The starting design was a 66-residue minibinder that lay with its second and third helices against a bacterial rubrerythrin diiron-binding domain-containing protein. All structures and binding changes described here were predicted by computation, and none was observed in an experiment.

Target sequence: MSELNFYTAGSTLDAKSALDVEALETIYRLEMSGEHFYNLLADRVGNEEAADLLRKNAVEERGHARRIARALSIKTGTEWSPTAEQEILLDAPMPDSIDAPLFLAVVKGEIDGDAGYQHWADLETNEDIARLLRLNGREETVHAGRAQQVYEILSR

Starting binder sequence: MTPEDLLDFIRSLMPDNEPFIMKFLLMPFLPYFSRAKMSAEDILEFIRKADEIIEERERKYREANQ

Folding the sequences together gives this model.
């Protein structure tokens, strides 16, 4: 089986349907891996003010994963826990240093992430699950704002 | 690698007949942007072109499924 990584795992998700268990499990891995992604960016940006903003995004990704685990527990009717394989972080290859223009792509990705969460929340029939998805989505836009600040800091 | 090479990469990740899923595919471009050392102008132009591709496919999907 081809190995998915942080950049490609989202391509397996079906935009036409509410998120099933398998889709939520993929999103759980994405959210757990998002903390690692932001810490990799923070380590490579070469500016401590920018790195602090990225580390705030990183810490908040753990909260996103917890909300997805809660959604999984609701959908399965029992307390859901990840398997050992689901705890393995998705690989996020990137160069040793990161410069300002890249963060414009990060801003766009986070805004699109919010739109994706809202889209799937609109398809969701369980109101508690929809609320969890919308909370994650709105925080993606907060992350986009911090990524925009990083762009501005690095462009001075 | 050129911006058109990256757009071809987008096309290779999206089957022509699928409804839009591109909203979650912009992340695959970060490694390419970084390796290419793209300027802010280049990245914004790439994003605009990718959005045009996405919007056209979404419009076709909505029309086919109204």
């Amino acid at each position: 089986m081809s190995e998915l990584n942080f950049y490609t795992a989202g391509s397996t998700l079906d935009a036409k349907s509410a998120l099933d268990v398998e889709a939520l499990e993929t999103i759980y891995r994405l959210e757990m891996s998002g903390e690692h992604f932001y810490n990799l960016l923070a380590d490579r940006v070469g500016n401590e003010e920018a790195a602090d903003l990225l580390r705030k995004n990183a810490v908040e990704e753990r909260g996103h994963a917890r909300r997805i685990a809660r959604a999984l527990s609701i959908k399965t009717g029992t307390e859901w826990s990840p398997t050992a394989e689901q705890e393995i972080l998705l690989d996020a290859p990137m160069p040793d240093s990161i410069d300002a223009p890249l963060f414009l792509a990060v801003v766009k990705g986070e805004i699109d992430g919010d739109a994706g969460y809202q889209h799937w929340a609109d398809l969701e029939t369980n109101e508690d699950i929809a609320r969890l998805l919308r909370l994650n989505g709105r925080e993606e836009t907060v992350h986009a704002g911090r990524a925009q600040q990083v762009y501005e800091i690095l462009s001075r | 690698m050129t911006p058109e090479d990256l757009l071809d990469f987008i096309r290779s990740l999206m089957p022509d007949n699928e409804p839009f899923i591109m909203k979650f595919l912009l992340m695959p471009f970060l490694p390419y942007f970084s390796r290419a050392k793209m300027s802010a102008e280049d990245i914004l132009e790439f994003i605009r072109k990718a959005d045009e591709i996405i919007e056209e496919r979404e419009r076709k999907y909505r029309e086919a499924n109204q």

On the binder's helix 2, Pro19 touched target Lys16, Met27 and Pro28 met target Tyr7, and Leu30 and Phe33 covered a nonpolar target patch of Phe37, Leu102 and Ala105. Helix 3 ran past the target's Pro101 and Leu104, and its Asp51 formed a salt bridge with target Lys108. Each mutant was compared with its template, the best design up to that point.

Mutating glutamate 18 to glutamine and proline 19 to arginine gave a design that ranked far higher. Where the proline had touched target Lys16, Arg19 paired with target Asp112 and lay against Ala115, despite the like charge of nearby Lys108. The binder shifted, bringing its Phe20 onto the target's Leu13, Ile27 and Gly116. Position 18 made no lasting contact before or after, so the arginine seemed the likelier cause, though it was not tested alone. Both mutations were kept.

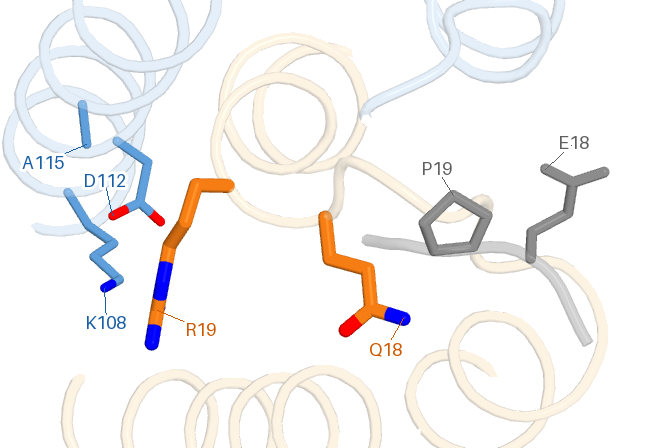
Proline 19 to arginine and glutamate 18 to glutamine, with the old binder laid onto the new pose, old side chains gray, new ones orange, and target Lys108, Asp112 and Ala115 blue. Each close-up shows one of several predicted models, with close polar atoms joined by dashes; the discussion ignores those that don't recur across predictions.

Proline 31 to alanine was computed to be favorable and joined the template. The proline had touched target Pro93, Met94 and Pro95, whereas alanine reached only Pro93. Farther off, binder Leu13, Met14 and Ile21 picked up target Asp14. Restoring a backbone NH may have let helix 2 settle better.

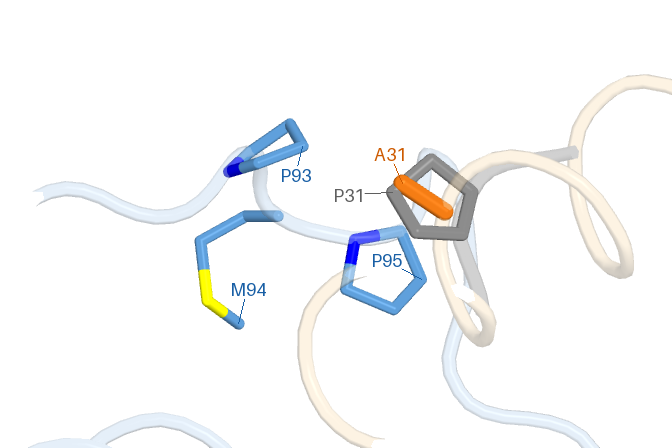
Proline 31 to alanine, beside target Pro93, Met94 and Pro95.

With methionine 27 to tyrosine and phenylalanine 29 to isoleucine, predicted binding was much weaker. Tyr27 kept methionine's target partners, Phe6, Gly34 and Phe37, but position 29 lost target Tyr7, and binder Pro28 and Ala31 left target Pro93. Either a rigid ring replacing an adaptable chain at 27 or the missing aromatic contact at 29 could have been responsible.

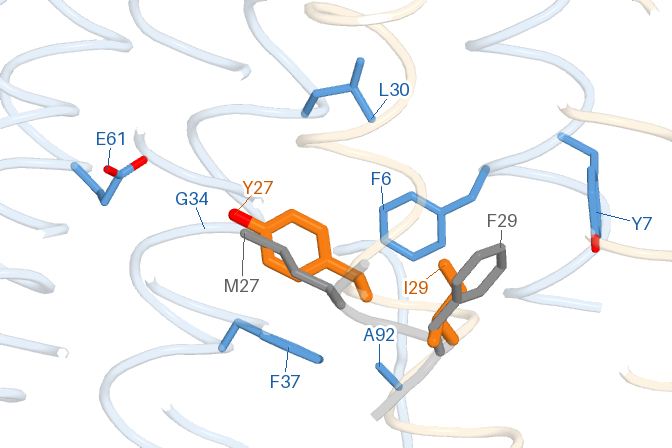
Methionine 27 to tyrosine and phenylalanine 29 to isoleucine, with target Phe6, Tyr7, Gly34 and Phe37.

Leucine 13 to glutamine ranked far lower. This binder loop residue had rested against target Asp14, and the mutant could not be placed reliably on the target. That contact hardly explained so large an effect; perhaps the leucine supported the binder's own fold.

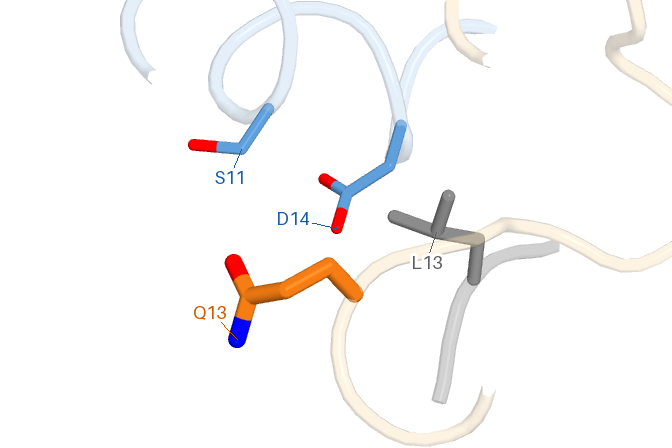
Leucine 13 to glutamine, near target Ser11 and Asp14.

The combination of serine 12 to histidine, serine 34 to alanine and methionine 38 to histidine was computed to be strongly unfavorable. Positions 12 and 38 had only grazed the target. Ser34, however, had hydrogen-bonded to the target backbone at Asp96 and Ser97, which alanine, lacking a hydroxyl, could not do. That loss was the most plausible cause.

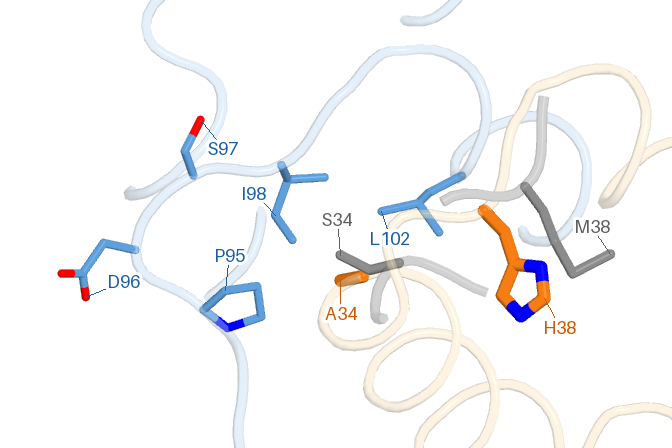
Serine 34 to alanine and methionine 38 to histidine, with target Pro95, Asp96, Ser97 and Leu102.

A mutant carrying methionine 14 to proline, aspartate 16 to glycine and tyrosine 32 to valine was predicted to bind more tightly and became the template. Positions 14 and 16 gave up backbone hydrogen bonds to target Asp14 and His119. In exchange, Pro14 met target Ser11, while binder Asn17 settled against target Ala15 and hydrogen-bonded to the backbone of Gly116. Position 32 lost only a glancing touch on target Tyr7. Proline's rigidity and glycine's freedom may have reshaped the loop, although no single mutation could be credited.

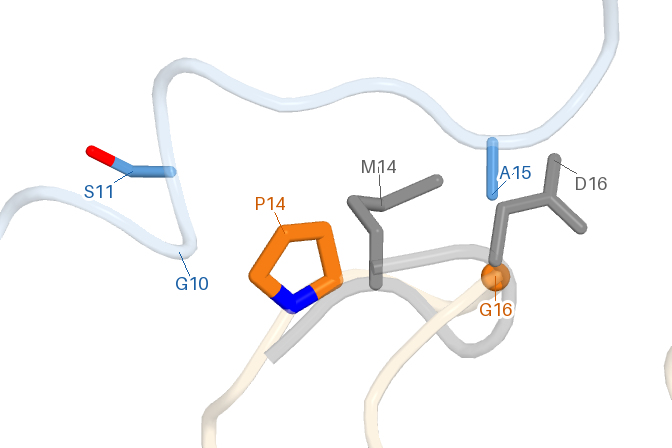
Methionine 14 to proline and aspartate 16 to glycine, with the old binder laid onto the new pose near target Gly10, Ser11 and Ala15.

Together, phenylalanine 9 to proline, methionine 22 to leucine and leucine 25 to arginine ranked far lower. Positions 9 and 25 both let go of target Tyr7, while Leu22 stayed against target Asp112. A new salt bridge from Arg25 to target Asp14 apparently could not repay the lost packing, and proline may also have disturbed helix 1.

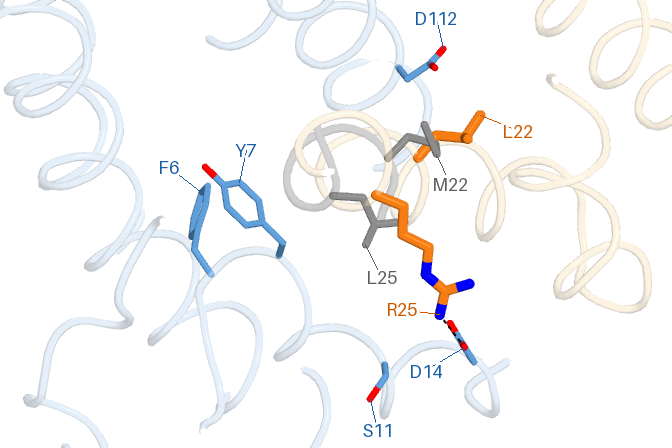
Leucine 25 to arginine and methionine 22 to leucine, with target Tyr7, Asp14 and Asp112.

Changing proline 28 to valine and phenylalanine 33 to asparagine greatly weakened predicted binding. Pro28 had fitted among target Phe6, Tyr7 and Ala92, but valine retained only Tyr7. Asn33 lost the ring's contact with target Ala105, and binder Met27 slipped from target Phe6 and Gly34. Thinner nonpolar packing along the helix probably accounted for the drop.

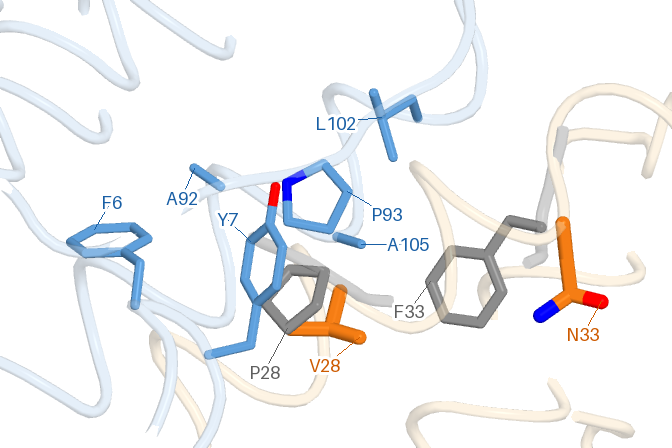
Proline 28 to valine and phenylalanine 33 to asparagine, with target Phe6, Tyr7, Ala92 and Ala105.

Phenylalanine 9 to leucine ranked about level with the template and was not adopted. Leucine still lay against target Tyr7, although binder Phe29 no longer did. A sizeable nonpolar side chain seemed sufficient here, with or without a ring.

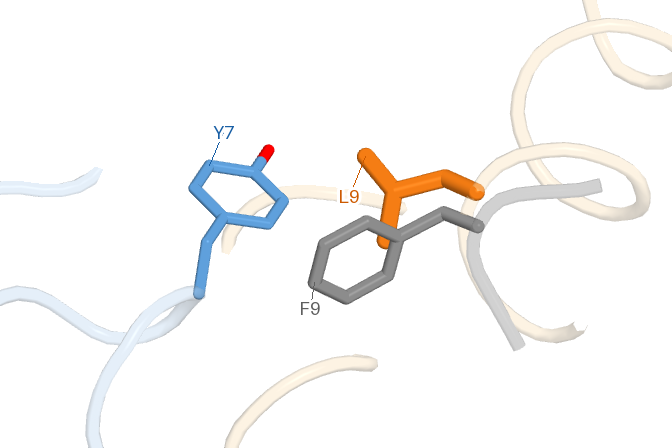
Phenylalanine 9 to leucine, beside target Tyr7.

Lysine 23 to arginine was computed to be unfavorable. The lysine had reached past target Gly109 and Gly113 to form salt bridges with an acidic cluster of Glu61, Glu110 and Glu140. Arginine kept these, so lost charge pairing was not the explanation. Its broader tip may have fitted less comfortably, and binder Met27 did lose touch with target Gly34.

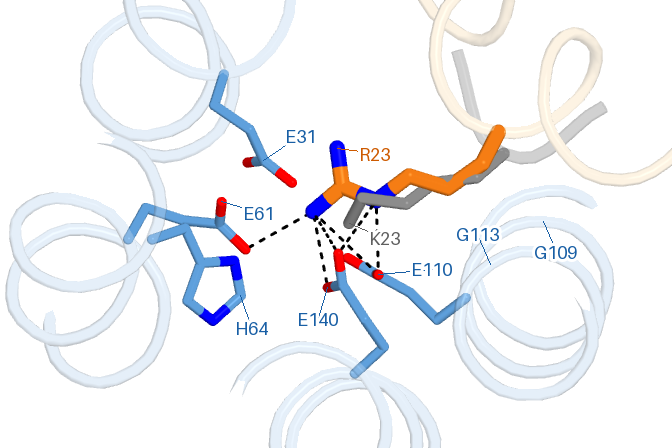
Lysine 23 to arginine, among target Glu61, Glu110 and Glu140.

Predicted binding weakened on mutating methionine 22 to tyrosine. Methionine had lain against target Asp112, whereas tyrosine only brushed that residue and Lys108. Binder Pro28 and Ser34 also lost some packing. A flexible chain presumably followed this surface better than a stiff ring.

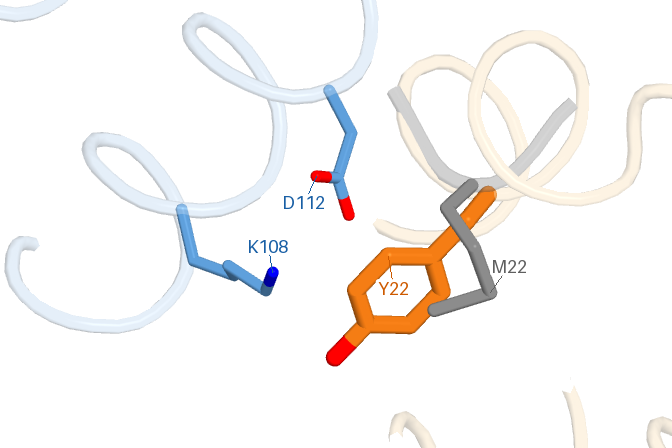
Methionine 22 to tyrosine, near target Lys108 and Asp112.

Arginine 19 to asparagine, proline 28 to valine and leucine 44 to tyrosine produced a mutant that ranked far lower. The salt bridge to target Asp112 vanished and the binder sat differently, with Val28 displaced onto target Phe37, Ala105 and Val106. Position 44 still touched target Leu104. The rearrangement suggested that Arg19, Pro28 or both had helped hold helix 2 in register.

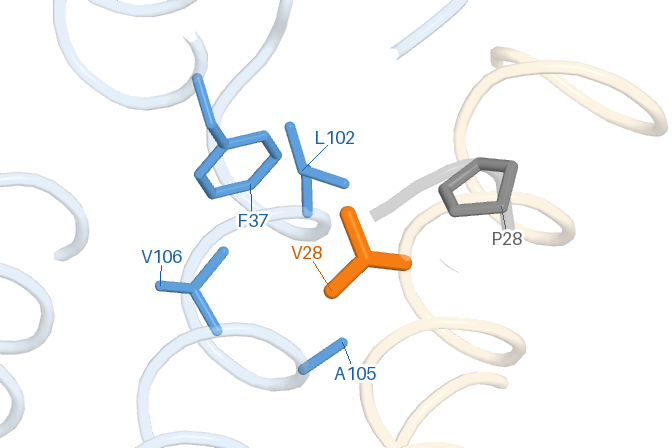
Proline 28 to valine, with the old binder laid onto the new pose near target Phe37, Leu102, Ala105 and Val106.

The lysine 23 to asparagine mutant was predicted to bind more weakly. Asparagine hydrogen-bonded to target Glu110 and the backbone of Gly109, but the salt bridges were gone, and binder Asn17 left target Gly116 and His119. Taken with the arginine result, this implied that both lysine's charge and its slim shape mattered.

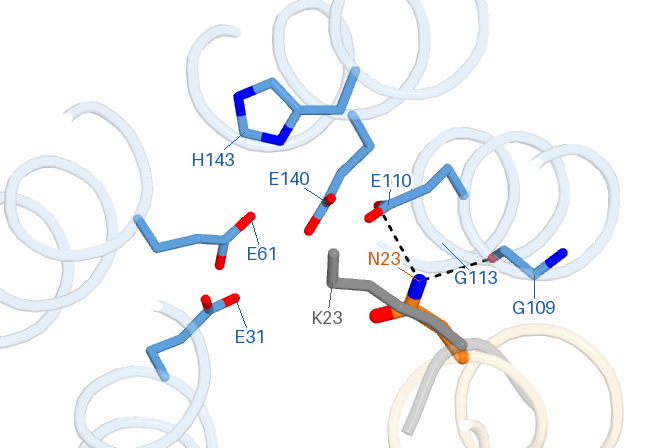
Lysine 23 to asparagine, with target Glu61, Gly109, Glu110 and Glu140.

Pairing leucine 30 to glutamate with alanine 40 to methionine was computed to be highly unfavorable, and no trustworthy placement emerged. Binder Leu30 had nestled among target Phe37, Leu102 and Val106, where burying a carboxylate would probably be costly. Methionine might also have crowded target Pro101, which the small alanine had touched.

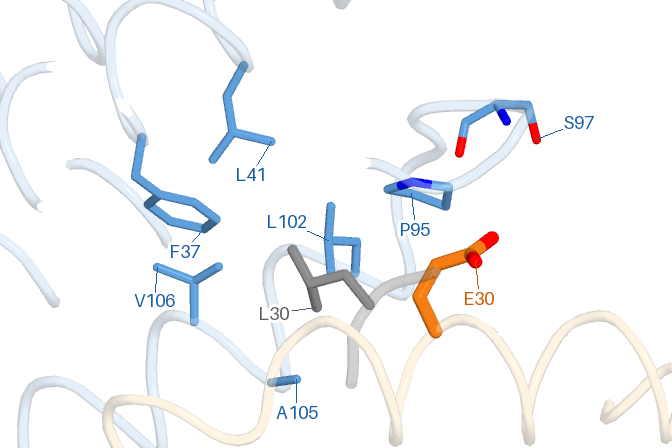
Leucine 30 to glutamate, with target Phe37, Leu102 and Val106.

With proline 14 to isoleucine, glycine 16 to serine and lysine 23 to glycine, the design ranked lower. Gly23 left the target's acidic cluster without a partner. Ile14 traded target Ser11 for a backbone hydrogen bond to Asp14, Ser16 skimmed target His119, and binder Asn17 lost packing on target Ala15 and Gly116. The missing charge and the altered loop could both have contributed.

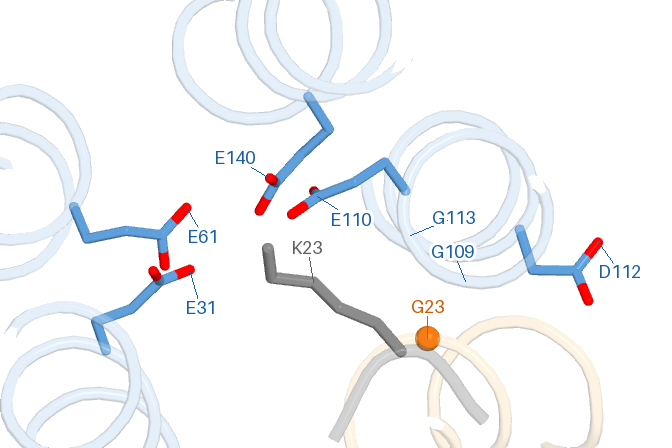
Lysine 23 to glycine, with target Glu61, Gly109, Glu110, Gly113 and Glu140.

Mutating phenylalanine 24 to valine, serine 39 to isoleucine and isoleucine 47 to tyrosine made predicted binding far weaker and left the binder's position uncertain. Phe24 had pressed against the target's Phe6, Leu30 and Glu31, a space that valine was probably too short to fill. Ile47 had touched target Lys108 and Ser39 had scarcely reached target Pro101; their share of the loss could not be separated.

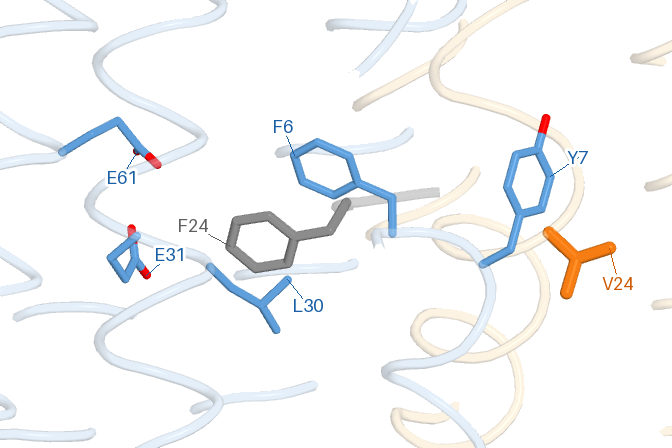
Phenylalanine 24 to valine, with the mutant laid onto the template's pose near target Phe6, Leu30 and Glu31.

A mutant combining methionine 1 to phenylalanine, leucine 6 to tryptophan and proline 28 to tryptophan ranked far lower. Positions 1 and 6 lost their faint contact with target Tyr7. Trp28 kept target Phe6 and Ala92 but exchanged Tyr7 for Phe37, and the distant binder Asn17 lost much of its packing. The bulky ring may have levered the helix out of place.

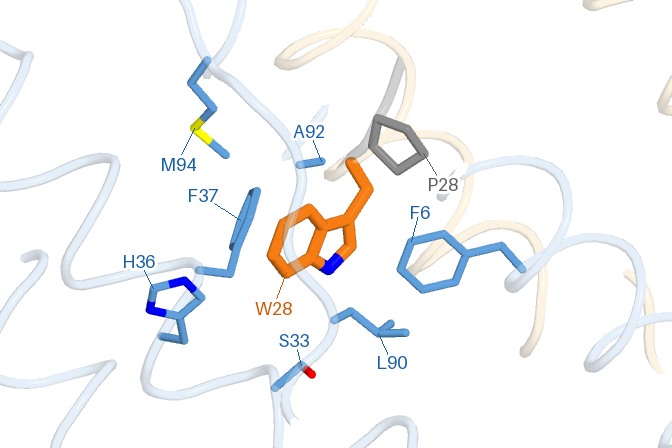
Proline 28 to tryptophan, with target Phe6, Phe37 and Ala92.

The best design overall ranked far higher than the start. It carried methionine 14 to proline, aspartate 16 to glycine, glutamate 18 to glutamine, proline 19 to arginine, proline 31 to alanine and tyrosine 32 to valine, and its interface was modelled with confidence.

Final binder sequence: MTPEDLLDFIRSLPPGNQRFIMKFLLMPFLAVFSRAKMSAEDILEFIRKADEIIEERERKYREANQ

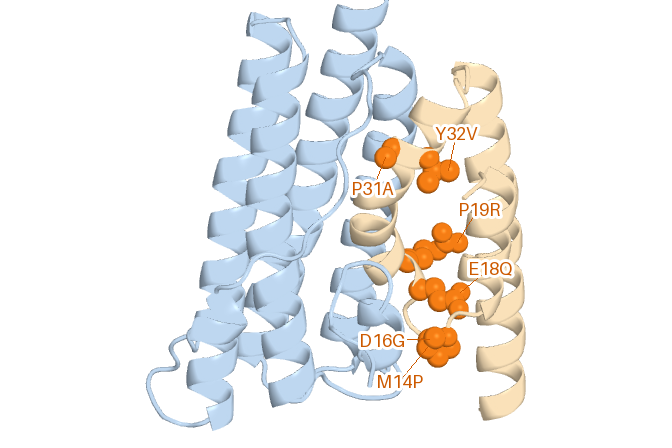
The whole final complex, with the target pale blue, the binder pale orange and side chains that differ from the start as orange spheres.

The predictions favored a binder whose second helix brought positive charges to the target's acidic sites: lysine at 23 for Glu61, Glu110 and Glu140, and probably arginine at 19 for Asp112. Around these they favored closely fitted nonpolar side chains, notably Phe20, Phe24, Met27, Pro28, Leu30 and Phe33, with flexible methionine at 22. Target Tyr7 was covered by binder Leu25, Phe29 and either phenylalanine or leucine at 9. Alanine was preferred to proline at 31, and the best design kept the Ser34 hydroxyl, leucine at 13 and a loop that presented Asn17 to the target backbone. The predictions argued against replacing Lys23, even with arginine, and against glutamine at 13 or tyrosine at 22. Less certainly, because those mutations came in groups, they disfavored polar or charged residues at 25, 30 and 33, smaller ones at 24 and 29, and bulky rings at 27 and 28.